Mutations in an antibody Fv designed against the TrpR-like protein YerC/YecD from Eubacteriales

Target sequence: MTKQPDERKALLFSAVLSLKTPEECENFFCDLCTKTELREMTKRLWAAKLILEGKKYSEIVEETGLSTATITRVNGSLRDGSEGYMTVLSRILKNTEEGK

Starting Fv, numbered sequentially along each chain: VH: QVQLQQPGAELVKPGASVKLSCKASGYVSNVDQFHWVKQRPGRGLEWIGRIWGFNGKAAYNEKFKSKATLQVDKPSSTAYMQLSSLTSEDSAVYYCARVVSLRGSLVMYWGQGTTLTVSS VL: QAVVTQESALTTSPGETVTLTCRSSTGAITTGNLVNWVQEKPDHLFTGLIGGISIRVPGVPARFSGSLIGDKAALTITGGQTEDEAIYFCALLLTKSTVFGGGTKLTVL

Predicted starting complex, target first:
Amino acid sequence: MTKQPDERKALLFSAVLSLKTPEECENFFCDLCTKTELREMTKRLWAAKLILEGKKYSEIVEETGLSTATITRVNGSLRDGSEGYMTVLSRILKNTEEGK
Amino acid sequence: QVQLQQPGAELVKPGASVKLSCKASGYVSNVDQFHWVKQRPGRGLEWIGRIWGFNGKAAYNEKFKSKATLQVDKPSSTAYMQLSSLTSEDSAVYYCARVVSLRGSLVMYWGQGTTLTVSS
Amino acid sequence: QAVVTQESALTTSPGETVTLTCRSSTGAITTGNLVNWVQEKPDHLFTGLIGGISIRVPGVPARFSGSLIGDKAALTITGGQTEDEAIYFCALLLTKSTVFGGGTKLTVL
Repeated sequence: MTKQPDERKALLFSAVLSLKTPEECENFFCDLCTKTELREMTKRLWAAKLILEGKKYSEIVEETGLSTATITRVNGSLRDGSEGYMTVLSRILKNTEEGK
Repeated sequence: QVQLQQPGAELVKPGASVKLSCKASGYVSNVDQFHWVKQRPGRGLEWIGRIWGFNGKAAYNEKFKSKATLQVDKPSSTAYMQLSSLTSEDSAVYYCARVVSLRGSLVMYWGQGTTLTVSS
Repeated sequence: QAVVTQESALTTSPGETVTLTCRSSTGAITTGNLVNWVQEKPDHLFTGLIGGISIRVPGVPARFSGSLIGDKAALTITGGQTEDEAIYFCALLLTKSTVFGGGTKLTVL
């Protein structure tokens, strides 16, 4: 065993996994992030949602204000990344059939 | 209502390949997963793998990586599993199951299964 | 390499309450785990009953409920009926795999 895990990364992941309520999430991320950092993260996740819903890039730009370069990176992660977006979003996004 | 249609039976010879189908009726979300499961008497249920409908990326049980290949055809809402180099050990019922989001979690809808017989 | 363990068989009577359990070898099952309960009836009829820990699949009778009991997932059938005689599997849904238990044969006499 020649490589140690990143202890700072491990602490961050443990902190995220400990959150129990939307209020706890808001408080933690508001302390951890600048307002701009948090806004950009929410926009990228929202863009992932819109891509999975089949929206055009022009619609995603209009809704999020993200550059097309950023949207392309999000789409790349959805199609050939670490499956982080797919794993989380498959659990929490409502099926369109559920909404009827 | 989510429904999955599989052929009831397939008869094939040893050494051949077969492609089993699983057609979803109704709406299929881009975040849905198609799972494949093998059942033999006395052997319980064996998970073979799953594939995302959105991007066609699959994950496999290591035991089946050289046996099974998963595919999805998005326009037809049909998942496929190809089984290669068939032997009598591959004779089983093969189920597809669709894993979908429901109220913040994942639930399963099952096909009726395809009985595969590998016989001379 | 997770192993999921279930009772091999249980017997109940119509109208009685029975609880099936599901244990993971990798540790306690918690609300952070994705556990599904699946019913197999004769002629290979598989029906999803519960997802997550406690979310009932639409169309599944209300007598089926899911919960946590200690470090195990549980399926409870409240007021069981003769048509509930079946094999019940629990499935632990992981990120890149799914592990099935061996199944519990429920007999309703």

All structures and outcomes are computed predictions, and none has been confirmed by experiment.

Step 1. VH Phe54Glu + VH Gly104Gln ranks far worse than the starting design and is discarded. The Phe54 ring in CDR-H2 rests against target Leu52, Leu78, Arg79 and Met86, while VH Gly104 only grazes target Arg91. The variant cannot be placed reliably on the target. A carboxylate probably suits the largely nonpolar patch poorly, although Gln104 may also contribute.

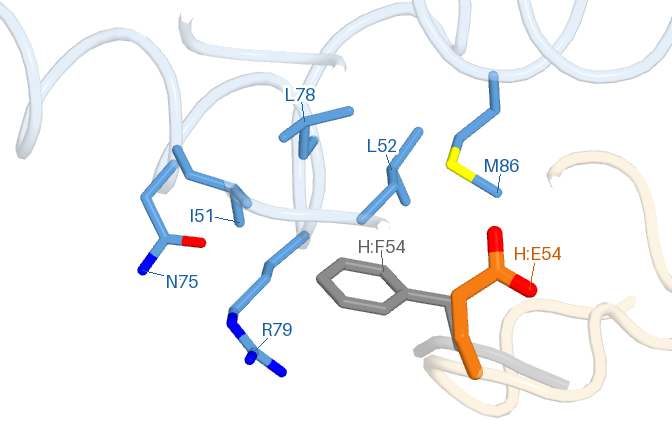
VH Phe54Glu laid onto the earlier pose near target Leu52, Leu78, Arg79 and Met86, with the old side chain gray, the new one orange and target residues blue. Each close-up shows one of several predicted models, with close polar atoms joined by dashes; the description keeps to bonds found in a majority of the models.

Step 2. VH Tyr27Gln + VH Asn55Tyr leaves predicted affinity about level and is not retained. In CDR-H1, position 27 loses its contact with target Thr96. In CDR-H2, Tyr55 trades a hydrogen bond to the target Leu78 backbone for one to target Asn75, and lies against Asn75, Leu78 and Arg79. VH Lys57 gives up its salt bridge to target Asp80 but reaches Gly81 and Glu83. These gains and losses may cancel.

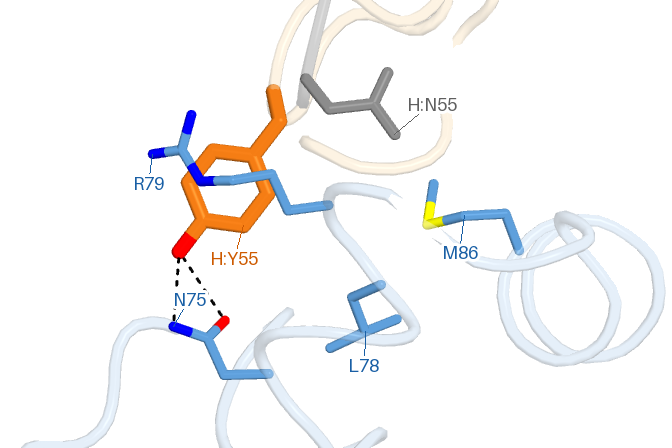
VH Asn55Tyr beside target Asn75, Leu78, Arg79 and Met86.

Step 3. VH Ser101Lys + VL Leu34Pro is strongly disfavored by the calculation. Ser101 in CDR-H3 hydrogen bonds to the backbone of target Arg91 and Leu93, and Leu34 in CDR-L1 leans on Arg91. No dependable binding geometry emerges for the variant. Lysine may be too long and too positive for a site beside arginine, and proline may distort CDR-L1.

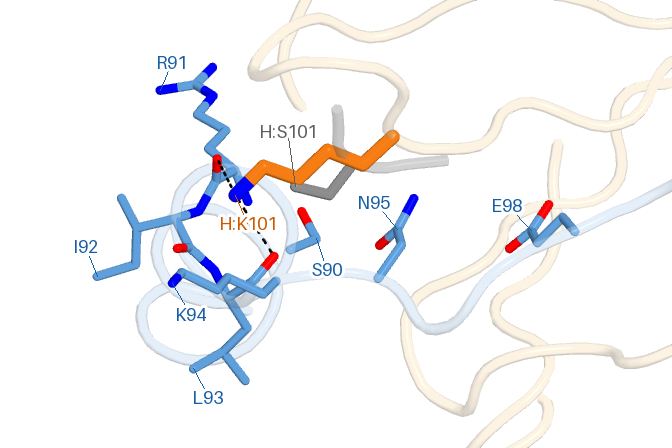
VH Ser101Lys near target Ser90, Arg91, Leu93 and Asn95.

Step 4. With VH Trp52Asn + VH Ser105Asp, predicted affinity falls sharply. Trp52 in CDR-H2 donates a hydrogen bond to target Glu83 and covers Met86, Thr87 and Ser90 on a target helix, whereas VH Ser105 just brushes target Arg91. The variant's placement is uncertain. Loss of the broad indole surface is the likelier cause, though the mutations are not tested separately.

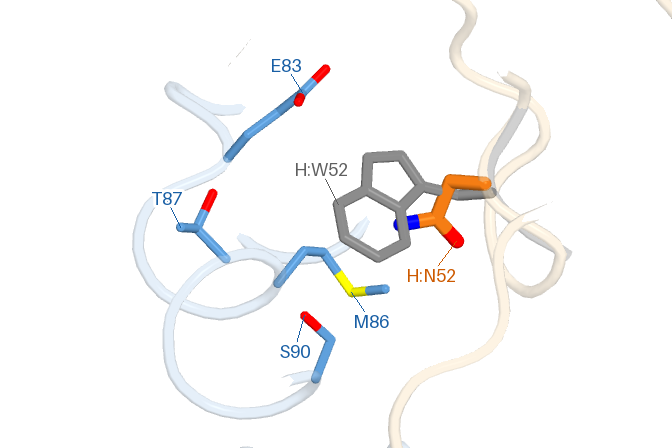
VH Trp52Asn laid onto the earlier pose beside target Glu83, Met86, Thr87 and Ser90.

Step 5. VH Asp32Gly + VH Phe54Leu underperforms in silico by a wide margin. Asp32 in CDR-H1 has no persistent target contact to lose, yet the model finds no trustworthy arrangement for the variant. Leucine stays hydrophobic but may not fill the patch as the flat phenyl ring does. Glycine could also loosen CDR-H1.

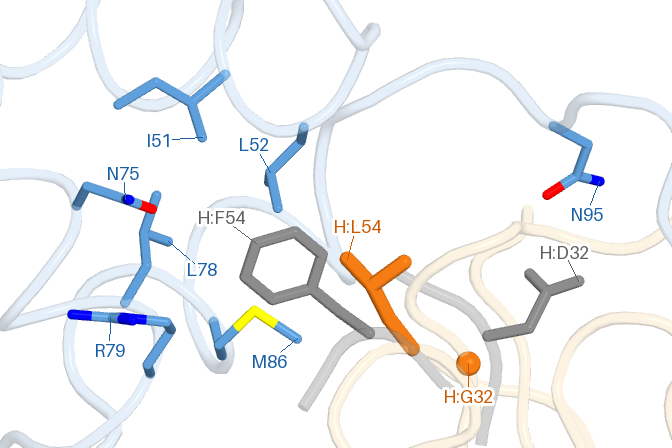
VH Phe54Leu and VH Asp32Gly with target Leu52, Leu78, Arg79, Met86 and Asn95.

Step 6. VH Ser29Gln + VH Phe54Trp ranks far worse. Ser29 in CDR-H1 makes only a glancing contact with target Asn95, and the variant has no well-defined position on the target. Acidic, aliphatic and larger aromatic replacements for Phe54 all accompany this result. That suggests a close fit to phenylalanine, although each comes with a second mutation.

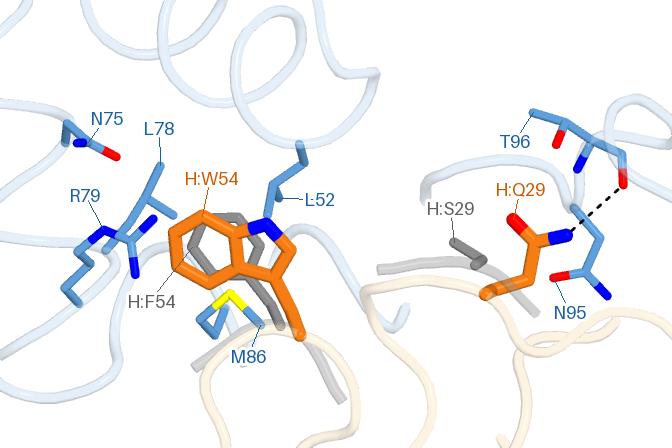
VH Phe54Trp and VH Ser29Gln with target Leu52, Leu78, Arg79, Met86 and Asn95.

Step 7. Predicted affinity is essentially unchanged by VH Tyr27Phe + VH Asp32Ser, and the starting design remains the best design so far. Without its hydroxyl, the ring at 27 leaves target Thr96 and skims Glu97. Position 32 stays clear of the target. Neither the hydroxyl nor the charge appears essential.

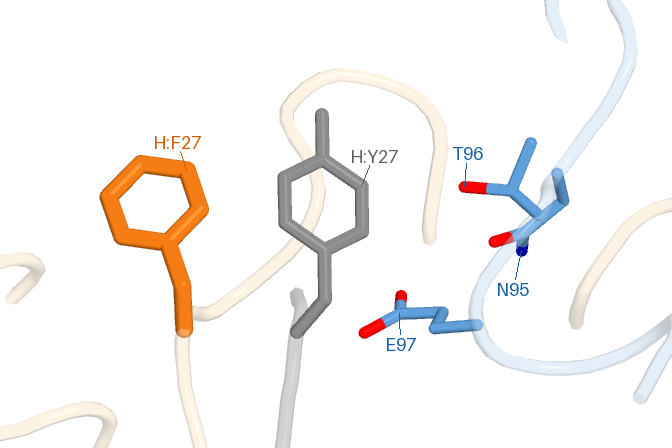
VH Tyr27Phe near target Asn95, Thr96 and Glu97.

Step 8. VH Val31Thr + VH Gly104Asn outperforms the starting design in silico and becomes the best design so far. Thr31 in CDR-H1 keeps valine's contact with target Ser90 but not that with Leu52. Asn104 in CDR-H3 lightly touches target Ile92 and Glu98 as well as Arg91. Small polar groups may suit these partly polar surroundings, but the contacts do not clearly explain the gain.

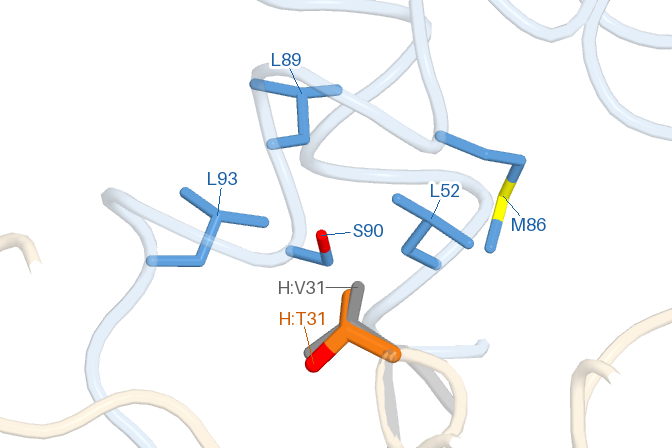
VH Val31Thr near target Leu52, Met86 and Ser90.

Step 9. Predicted affinity rises with VH Asn55Ser + VH Ser101Gly, and both are carried forward. Ser55 still meets target Arg79 but lacks the hydrogen bond to the Leu78 backbone. Gly101 gives up serine's hydrogen bonds and only grazes target Ser90, Arg91 and Asn95, and VH Arg103 loses a hydrogen bond to target Glu98. In exchange, VH Lys57 gains a salt bridge to target Glu83, and VH Asn104 bonds backbone to backbone with target Arg91. The smaller residues may let both loops settle more favorably.

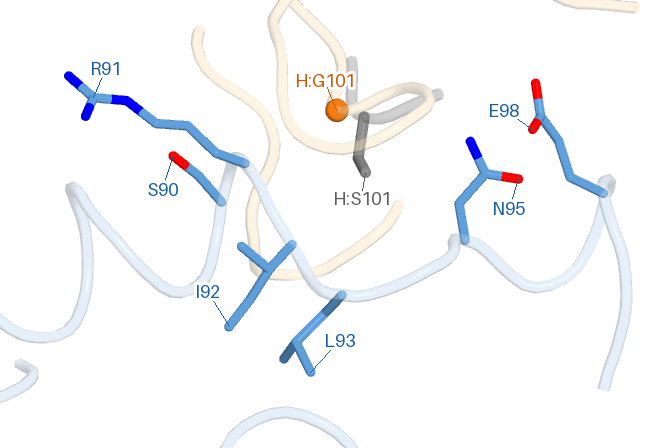
VH Ser101Gly beside target Ser90, Arg91, Leu93 and Asn95.

Step 10. VH Thr31Asp + VH Gly101Val ranks far below the best design so far. Both original residues lie next to target Ser90, and the variant yields no reliable complex. Aspartate brings charge close to a partly hydrophobic surface, and branched valine may crowd a site that accommodates serine or glycine. Either could be responsible.

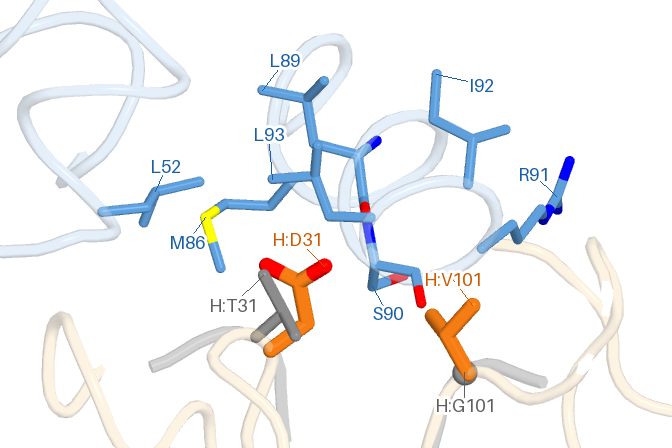
VH Thr31Asp and VH Gly101Val laid onto the earlier pose near target Leu52, Ser90, Arg91 and Leu93.

Step 11. Predicted affinity decreases with VH Tyr27His + VH Trp52Leu. His27 makes firmer contact with target Glu97 than tyrosine does. Leu52 touches target Glu83 and Met86, but it cannot hydrogen bond through its side chain and no longer covers Thr87 or Ser90. VH Lys57 also loses its salt bridge to Glu83. As in step 4, a smaller residue seems unable to replace the indole.

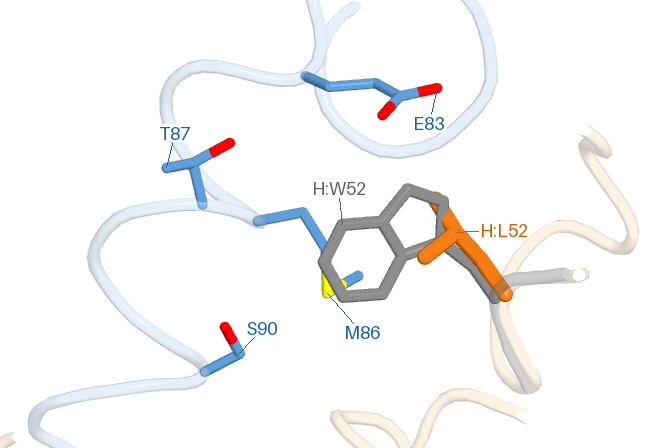
VH Trp52Leu beside target Glu83, Met86, Thr87 and Ser90.

Step 12. VH Gly53Tyr + VL Thr98Ile is favored by the calculation and gives the new best design so far. Neither position, in CDR-H2 and CDR-L3 respectively, contacts the target consistently before or after. VH Lys74 is no longer close to target Arg79, which may relieve repulsion between positive charges. Any benefit is probably indirect and cannot be assigned to one mutation.

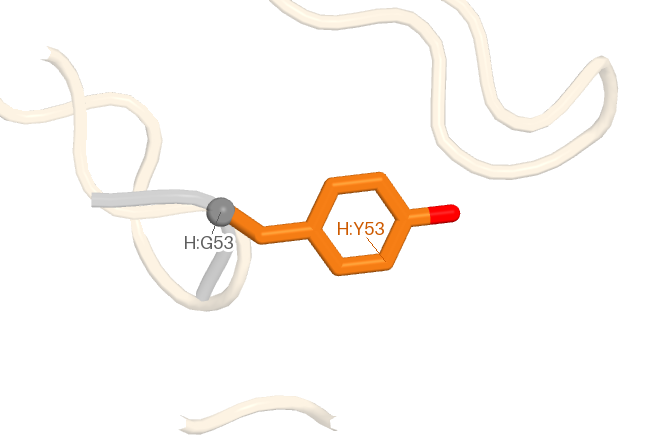
VH Gly53Tyr, with no target residue close enough to be drawn.

Step 13. VH Arg103Glu + VL Thr95Asp ranks about the same and is not kept. Glu103 in CDR-H3 loses arginine's faint contact with target Glu98, while Asp95 in CDR-L3 brushes target Thr87 as threonine does. A few other contacts lapse, including the VH Gly101 backbone hydrogen bond to target Asn95. Both mutated positions appear peripheral enough to accept an acid.

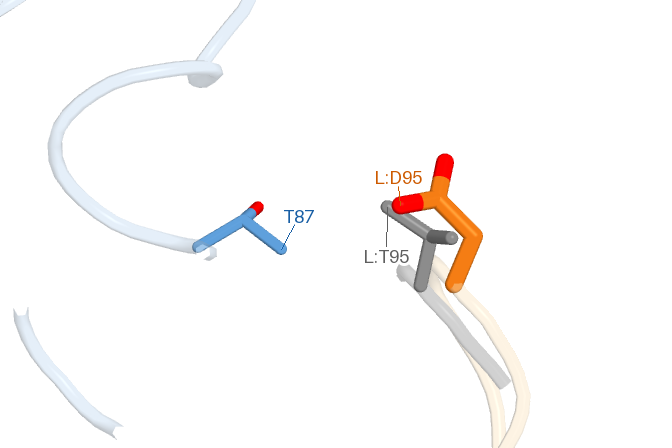
VL Thr95Asp near target Thr87.

Step 14. VH Arg50Ser + VH Leu106Phe brings a large fall in predicted affinity. Serine cannot maintain the salt bridge from Arg50 in CDR-H2 to target Glu83. Phe106 in CDR-H3 rests on target Arg91 as leucine does, but the Fv shifts and VH Lys57 loses its salt bridge to target Asp80. Weaker charge pairing is a plausible cause, though the bulkier ring may also displace the Fv.

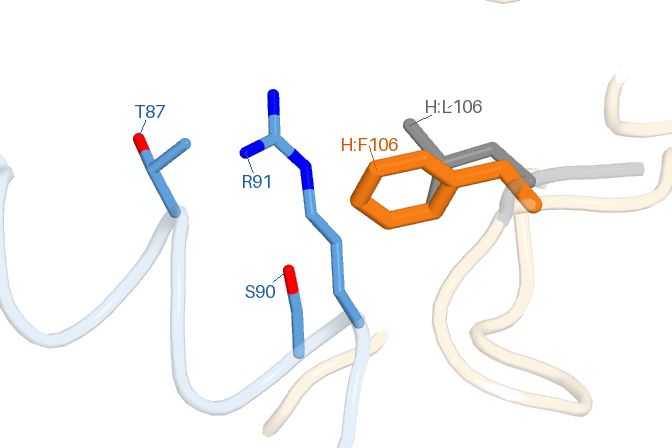
VH Leu106Phe beside target Thr87, Ser90 and Arg91.

Step 15. VL Val57Thr + VL Thr95Asp makes no appreciable difference in silico and is set aside. Position 57 in CDR-L2 stays away from the target, and Asp95 here loses the light contact with target Thr87. VH Tyr27 moves from target Thr96 to Glu97. These edge contacts seem to matter little.

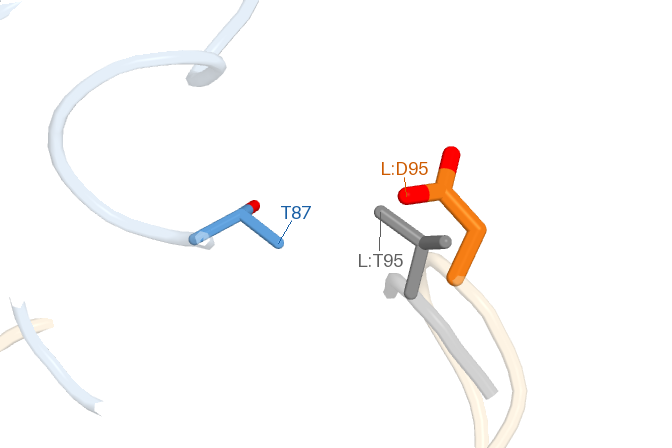
VL Thr95Asp next to target Thr87.

Step 16. VH Ser55Leu + VL Thr95Ile is heavily disfavored by the calculation. Leu55 keeps the contact with target Arg79 and extends to Met86, while Ile95 just reaches target Glu83 and Thr87. VH Phe54 loses its packing against target Leu78 and Met86, and VH Asn30 loses its packing against target Leu52. Leucine may compete with Phe54 for the nonpolar patch. Size alone is an unlikely reason, since Tyr55, which reaches toward target Asn75, is tolerated in step 2.

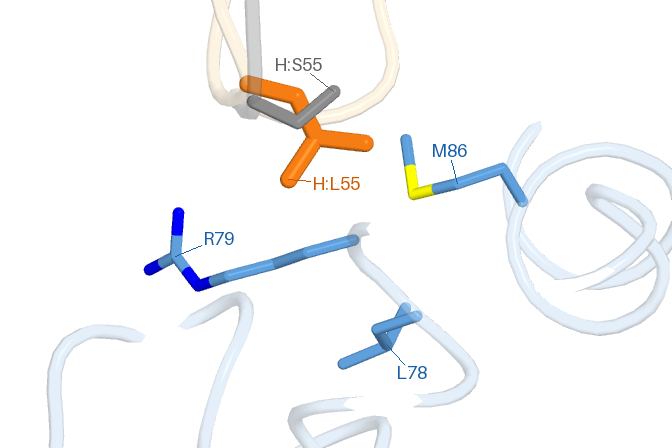
VH Ser55Leu beside target Leu78, Arg79 and Met86.

The best design overall is that of step 12, carrying VH Val31Thr + Gly53Tyr + Asn55Ser + Ser101Gly + Gly104Asn and VL Thr98Ile. It ranks far better than the starting design, and its interface is predicted with confidence.

Final Fv: VH: QVQLQQPGAELVKPGASVKLSCKASGYVSNTDQFHWVKQRPGRGLEWIGRIWYFSGKAAYNEKFKSKATLQVDKPSSTAYMQLSSLTSEDSAVYYCARVVGLRNSLVMYWGQGTTLTVSS VL: QAVVTQESALTTSPGETVTLTCRSSTGAITTGNLVNWVQEKPDHLFTGLIGGISIRVPGVPARFSGSLIGDKAALTITGGQTEDEAIYFCALLLTKSIVFGGGTKLTVL

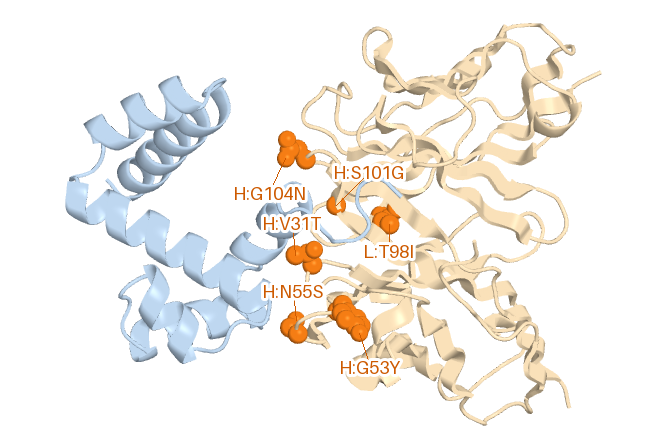
The final complex, with the target pale blue, the Fv pale orange and side chains that differ from the start as orange spheres.

The predictions favor an interface centered on CDR-H2. VH Phe54 covers target Ile51, Leu52, Leu78, Arg79 and Met86, and VH Trp52 spans target Met86, Thr87 and Ser90 while hydrogen bonding to Glu83. The positive side chains of VH Arg50 and Lys57 pair with target Glu83, and Lys57 also with Asp80. Around this core, VH Asn30 bonds to the target Leu52 backbone and VH Leu106 rests on target Arg91. The calculation prefers small, uncharged residues nearby, with threonine at VH 31, serine at VH 55 and glycine at VH 101, while VH 27 and VH 103 tolerate more variety. With the caveat that every mutation is tested in a pair, the predictions argue against replacing VH Phe54, Trp52 or Arg50, enlarging VH 101 beyond serine, or placing an acid at VH 31 or leucine at VH 55.